The target is a DUF4440 domain-containing protein from an unclassified Gemmatimonadota bacterium, and the sequence used here may be just one domain of it.

Target sequence: MKPLPWLAACCVLAAPSLRAQTPEDEVLAVVRRVFDGMRAGDSAMARSAFDASARLVGVSTDSAGNPRVSLADIGQFLAAVGRPRADVWDERIWDTEVRVDGGLASVWTKYAFYRGEQFSHCGVDVFELVRRPDGWKIVHLADTRRTTNCWTAPK

Starting minibinder, 64 residues: DDDDDDEDFDELLDILLDYDRNGRLDDPQRARVRRAARNGAFNAYPFYFFSDDDIAAVRREAEA

Computed backbone of the complex, before any changes:
């Protein structure tokens, strides 16, 4: 009977970067906090990224090719984030474009959304943000949603 | 008496979550999904975390 070698887990705590963040980095961090809240089921974390006035728009195409536009308030989105569930809600983004002009910012990104390991849908997220005294806040989030003609996420 | 115009988003969300977990609906849930479908509620709310295919599967189950 061979003894299993005990491997010392070396917890290397990387020090955070000391360089100053750009406005683009700050904006992207706010957007990522929404997705971190979704993964954690933490509606307060996700809420902290949104301005109280935020509006949400969904854009999809039905099977006949007809456009469908849905409007929701932020409360409905956040209620879903906070619901107990078995699987992690994982939104992955890539080809992300961040633009900043003073106190205004936009983020345009490809995404794919998974519940656990199950693919749900893909599209584009579009965020509009404004600079408030307490940080960047999302005032508008729009997305397209589809299950076909998805891009392949980079590794 | 305008349940159609006041369809409870939270109730439909919970049904979608239950179906995702269990793969089936009970009889009250079936009746509620059928009513929501007739009233266009699945088109009125952006269920951001469920695809049109996910919603179609729930609707088919409610009619089975």
């Amino acid at each position: 009977m061979k003894p299993l070698p005990w491997l010392a887990a070396c917890c290397v705590l990387a020090a955070p970067s000391l360089r100053a963040q750009t406005p683009e980095d700050e904006v992207l961090a706010v957007v990522r906090r929404v997705f971190d809240g979704m993964r954690a089921g933490d509606s307060a974390m996700a809420r902290s990224a949104f301005d109280a006035s935020a509006r949400l728009v969904g854009v999809s195409t039905d099977s006949a090719g007809n456009p469908r536009v849905s409007l929701a308030d932020i409360g409905q989105f956040l209620a879903a984030v906070g619901r107990p569930r078995a699987d992690v809600w994982d939104e992955r983004i890539w080809d992300t474009e961040v633009r900043v002009d003073g106190g205004l910012a936009s983020v345009w990104t490809k995404y794919a959304f998974y519940r656990g390991e199950q693919f749900s849908h893909c599209g584009v997220d579009v965020f509009e943000l404004v600079r408030r005294p307490d940080g960047w806040k999302i005032v508008h989030l729009a997305d397209t949603r589809r299950t076909t003609n998805c891009w392949t996420a980079p590794k | 008496d305008d349940d159609d115009d006041d369809e409870d988003f939270d109730e439909l969300l919970d049904i979608l979550l239950d179906y995702d977990r269990n793969g089936r609906l009970d009889d009250p849930q079936r009746a509620r999904v059928r009513r929501a479908a007739r009233n266009g509620a699945f088109n009125a709310y952006p269920f951001y975390f469920f695809s049109d295919d996910d919603i179609a599967a729930v609707r088919r189950e409610a009619e089975a």

The site combines a helix running through Q76, F77 and A80, a loop carrying R83, and strands bearing W89, F113, R115 and S120. The binder meets it with its first helix, a loop around positions 43 to 51, and the start of its third helix. Every structure and binding outcome here comes from computation rather than experiment.

Each variant mutates the binder and is compared with the parent sequence, the best design up to that point.

What does P46K + S51A + D53E do? It makes a poorer predicted binder. P46 rests against the target's L71 and A72, whereas lysine only grazes target Q76. E53 loses the aspartate's hydrogen bond to target T147, and position 51 is peripheral before and after. The lost contacts may outweigh a new hydrogen bond from binder Y48 to target D143.

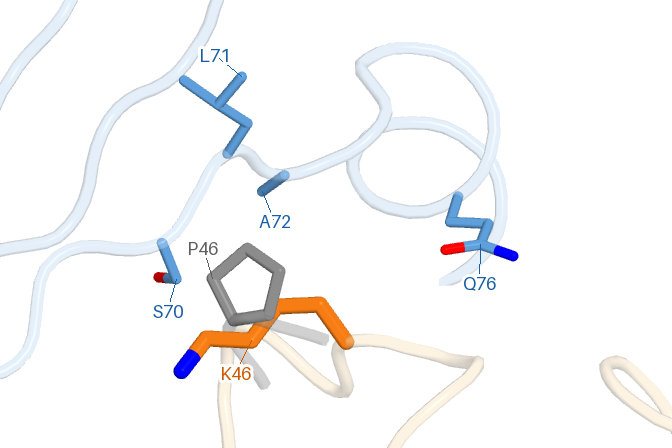
P46K near target L71, A72 and Q76, with the old side chain gray, the new one orange and target residues blue. Only one of the repeated predictions is pictured each time, with dashes for its possible hydrogen bonds; the description keeps to bonds found in a majority of the models.

How does F47E + F49M fare? The pair is predicted to diminish binding. In the loop, E47 gains salt bridges to the target's R68 and R145. Methionine, however, covers less of the hydrophobic pocket that F49 fills, keeping the target's F77, W89 and F113 but losing M38, A80 and V81. The new charge pairs apparently cannot compensate.

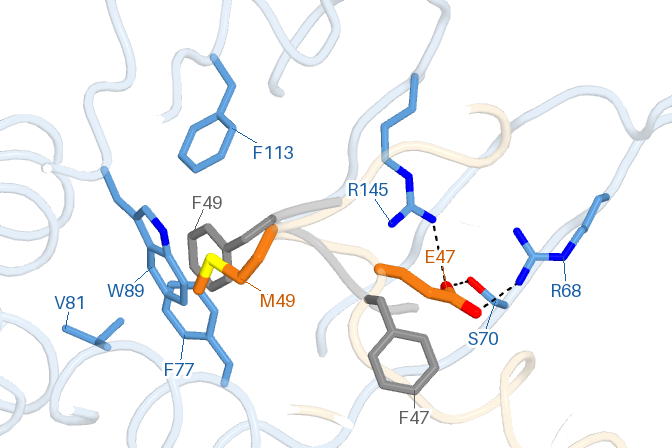
F47E + F49M with target R68, F77, W89, F113 and R145.

What about two tryptophans, L13W + F47W? They are expected to hurt. On the first helix, W13 keeps leucine's contacts with target A80 and R83 and adds W89. But position 47 loses its backbone hydrogen bond to target R145, and binder E54's starting counterpart, D54, loses its bond to target S120. The bulkier rings may disturb the fit.

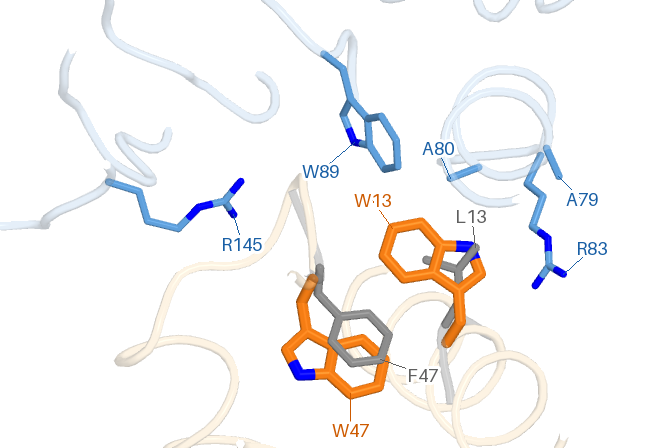
L13W + F47W with target A80, R83, W89 and R145.

Does F9L + N43Q + Y48F change anything? Predicted binding stays about level, so the parent sequence stands. L9 largely loses touch with target Q76, and Q43 drops a hydrogen bond to target R68. Meanwhile F48, lacking tyrosine's hydroxyl, adds contact with target V57 and a backbone bond to H121. Gains and losses may cancel.

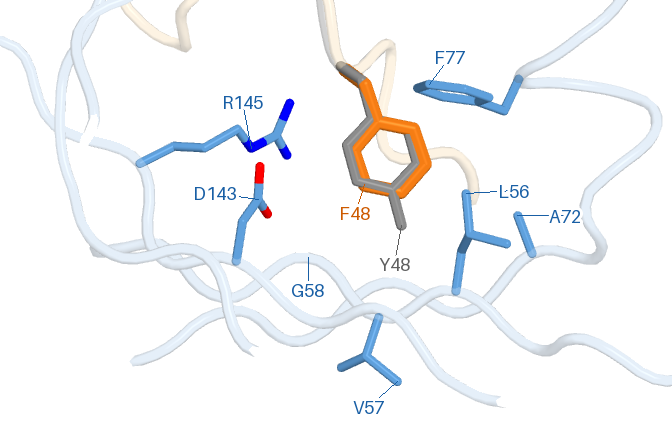
Y48F with target L56, V57, F77 and D143.

What happens with L13K + R21K? This variant is a far poorer predicted binder, and it cannot be placed reliably on the target. L13 normally lies against target A80 and R83, while R21 is at the fringe. A positive charge beside the target's arginine is a plausible cause, though there are no new contacts to confirm it.

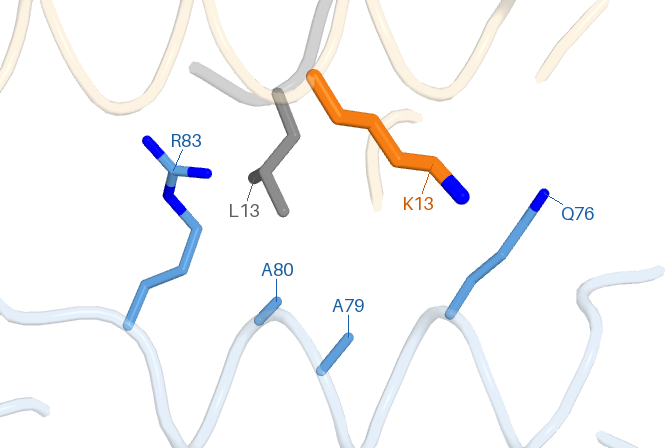
L13K with target A79, A80 and R83.

How about F9L + D20H? Together they are predicted to diminish binding. L9 still touches target Q76 this time. Histidine relieves the like-charge approach of D20 to target D87, but replaces a salt bridge to target R115 with a hydrogen bond. Binder D54 also loses its bond to target S120. The salt bridge may be worth the nearby repulsion.

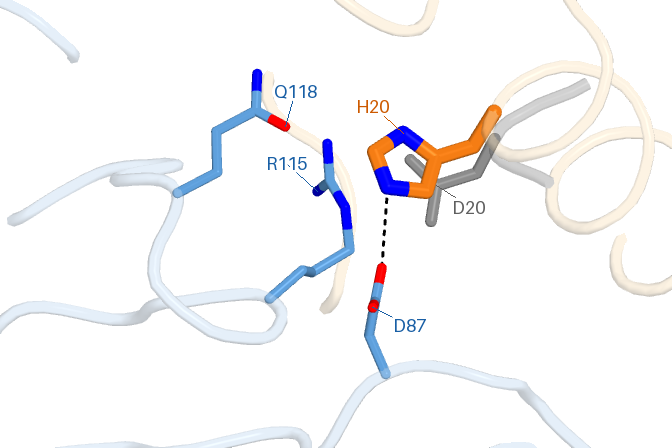
D20H with target D87, R115 and Q118.

Where does R21K + F49M + F50L lead? It is expected to hurt badly, and no dependable binding arrangement emerges. The parent sequence has F49 in the hydrophobic pocket and F50 against target R115, so replacing both rings may unsettle the loop. The peripheral R21K cannot be cleared of blame, either.

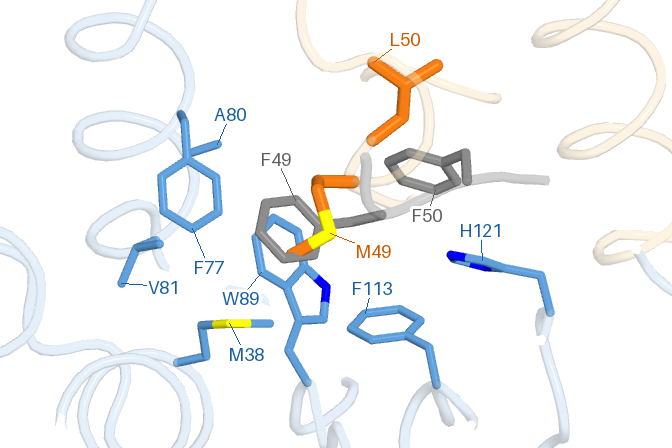
F49M + F50L with target M38, F77, W89 and F113.

What is the effect of F9Y + L13N + F42H? The result is a poorer predicted binder whose position on the target is uncertain. All three mutations add polarity where the binder meets target Q76, A80 and R83 or, for F42, skims R68. Losing the nonpolar L13 is one possible explanation.

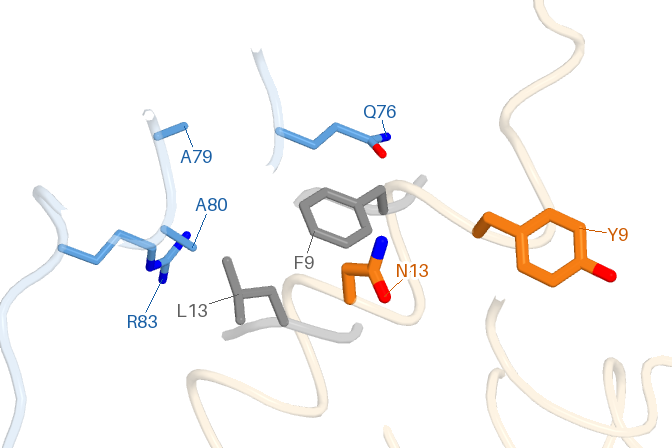
F9Y + L13N with target Q76, A80 and R83.

And two methionines, L17M + F47M? They leave predicted binding much as it was and are not kept. M17 holds on to target W89 while trading R83 for R85. M47 preserves the hydrogen bond to target R145, which comes from the backbone and evidently needs no aromatic ring.

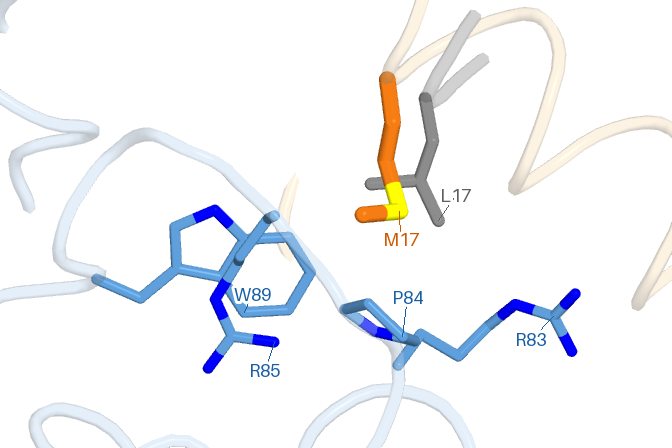
L17M with target R83, R85 and W89.

What comes of A44S + Y48F? The pair is predicted to boost binding and becomes the parent sequence. Position 44 goes from brushing target L71 to making no lasting contact. F48 stays against target L56 and F77, exchanges D143 for A72, and forms a backbone hydrogen bond to R145. A fully nonpolar ring may suit these surroundings, but Y48F also appeared in a neutral variant, so its accompanying mutations seem to matter.

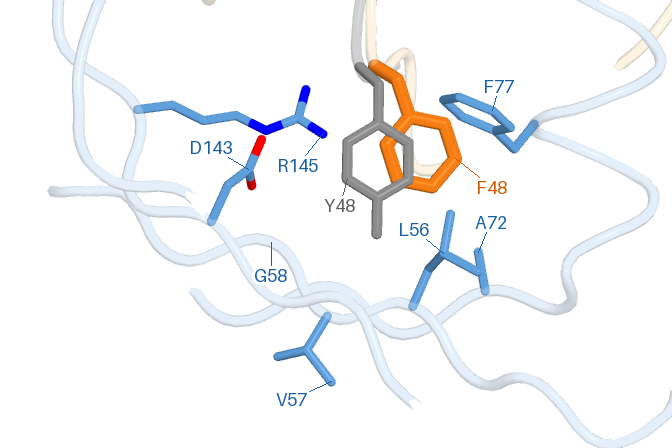
Y48F with target L56, A72, F77 and R145.

How does L13M + F48N compare? It is a poorer predicted binder. M13 keeps target R83 but loses A80. The small, polar N48 makes a backbone bond to target H121 yet gives up the ring's contacts with L56, A72 and F77. Binder Y45 takes over some of that surface, seemingly too little to make up the loss.

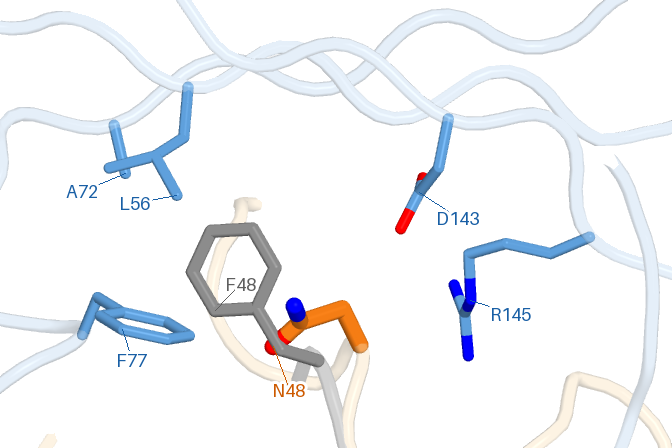
F48N with target L56, A72, F77 and R145.

What if two acids in the third helix grow longer, with D53E + D54E? No real change in binding is predicted, and the parent sequence stays. E53 retains the hydrogen bond to target T147, and E54 retains both the salt bridge to target R115 and the bond to S120. The extra length adds some contact, but the chemistry is the same.

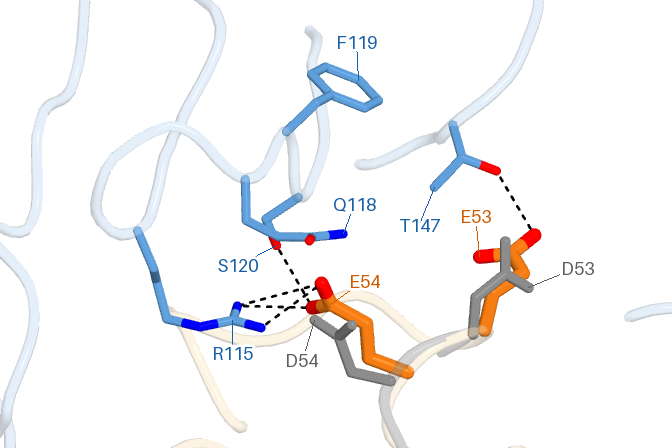
D53E + D54E with target R115, S120 and T147.

What does D6L + F49A + D54E bring? It is a better predicted binder, and all three mutations carry forward. Alanine gives up much of the pocket but still touches target W89 and F113, with backbone bonds to R115 and S120. Its neighbor F48 leaves target L56 and reaches M38 and A80, which F49 used to cover. A very small side chain at 49 thus appears to let the adjacent ring move in. E54 keeps its polar partners, while L6 makes no consistent contact where D6 grazed target Q76.

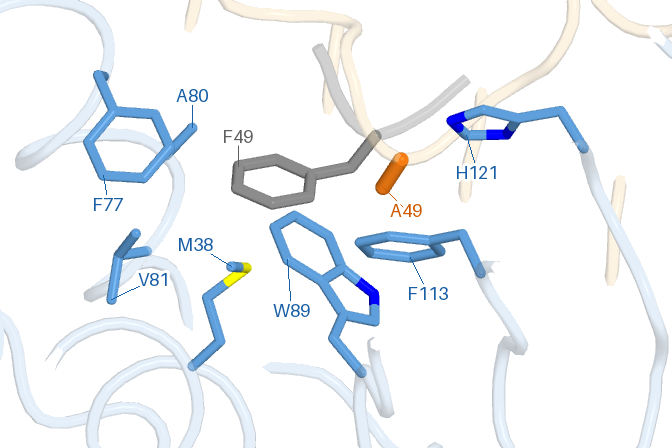
F49A with target M38, F77, A80, W89 and F113.

How does D10L + R24T turn out? It is predicted to boost binding greatly and gives the new parent sequence. L10 surrenders a salt bridge to target R83 but lies against both that residue and A79, and binder L6 now reaches target Q76. An exposed salt bridge competes with water, so a continuous nonpolar helix face may be worth more. Position 24 is off the interface before and after, though an indirect contribution remains possible.

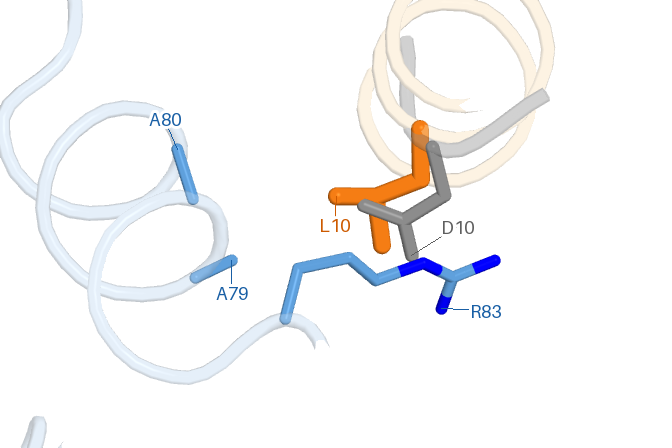
D10L with target A79, A80 and R83.

What about N43Y + E54Q? This pair is expected to hurt. Y43 gains contact with target R68, where asparagine only skimmed S70. Q54 still hydrogen-bonds to target R115 and S120, but a neutral amide cannot form the salt bridge, and binder S51 loses its backbone bond to S120. The missing charge is a likely contributor.

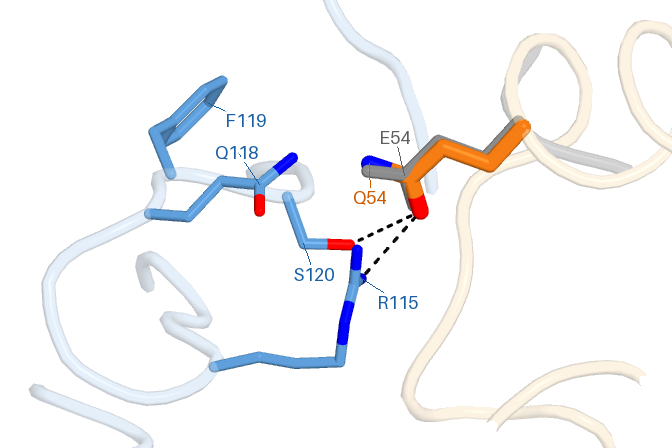
E54Q with target R115 and S120.

Does D3E + E63R make a difference? Predicted binding is essentially unchanged, and neither mutation is kept. Both positions lie near the binder's ends, away from the target with either side chain. A new backbone bond from binder F50 to target R145 brings no evident benefit.

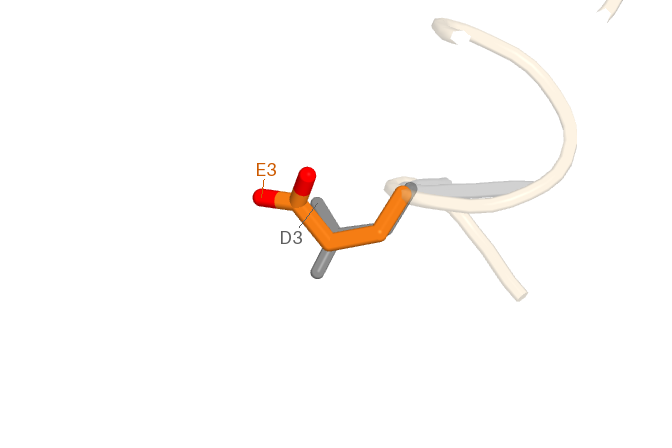
D3E, with no target residue close enough to be drawn.

What follows from L10D + P46N + F48L? The variant is a much poorer predicted binder. D10 restores the salt bridge to target R83 but loses A79, and binder L6 leaves target Q76. N46 swaps proline's contacts with target A72 and Q76 for a backbone bond to Q76. L48 keeps target F77 but loses M38, A80, W89 and F113. With only alanine at 49, the pocket is probably underfilled.

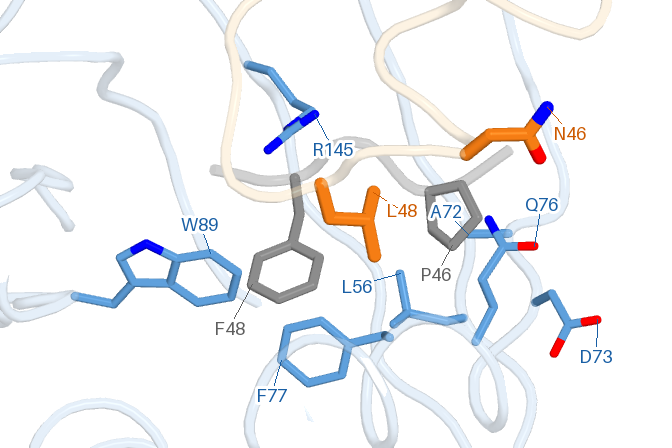
P46N + F48L with target A72, Q76, F77 and W89.

What do the aromatic mutations L17F + A49Y do? They are predicted to diminish binding sharply. F17 adds target R83 and W89 to leucine's contact with R85. Y49 enters the pocket and hydrogen-bonds to the backbone of target F77, but binder F48 retreats from target M38 and A80 toward L56, and binder L13 loses target W89. The two loop rings seem to compete for one space, although F17 may share the blame.

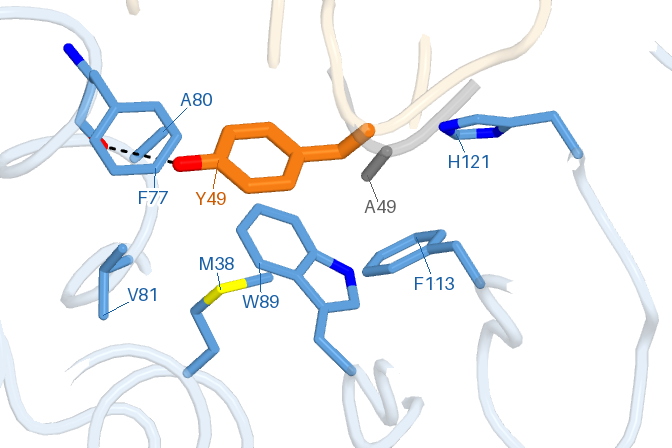
A49Y with target M38, F77, A80, W89 and F113.

The best design overall carries D6L + D10L + R24T + A44S + Y48F + F49A + D54E. It is a far better predicted binder than the start, with a confidently modelled interface.

Final sequence: DDDDDLEDFLELLDILLDYDRNGTLDDPQRARVRRAARNGAFNSYPFFAFSDDEIAAVRREAEA

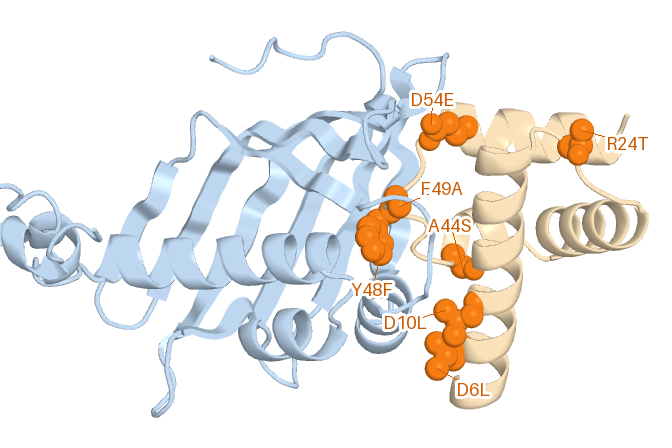
The final complex, with the target pale blue, the binder pale orange and side chains that differ from the start as orange spheres.

For this target, the predictions favor one aromatic ring, binder F48, in the pocket formed by the target's M38, F77, A80, W89 and F113. Beside it, a small A49 leaves room while its backbone bonds to target R115 and S120. They also favor a nonpolar first-helix face, with binder L6, F9, L10 and L13 covering the target from Q76 to R83, and P46 against target A72 and Q76. Acids at binder positions 20 and 54 pair with target R115, and either aspartate or glutamate serves at 54.

The changes to avoid, judging from variants that all combine mutations, are polar residues at 10, 13 or 46, a smaller side chain at 48, a bulky one at 49 alongside F48, and loss of the negative charge at 20 or 54.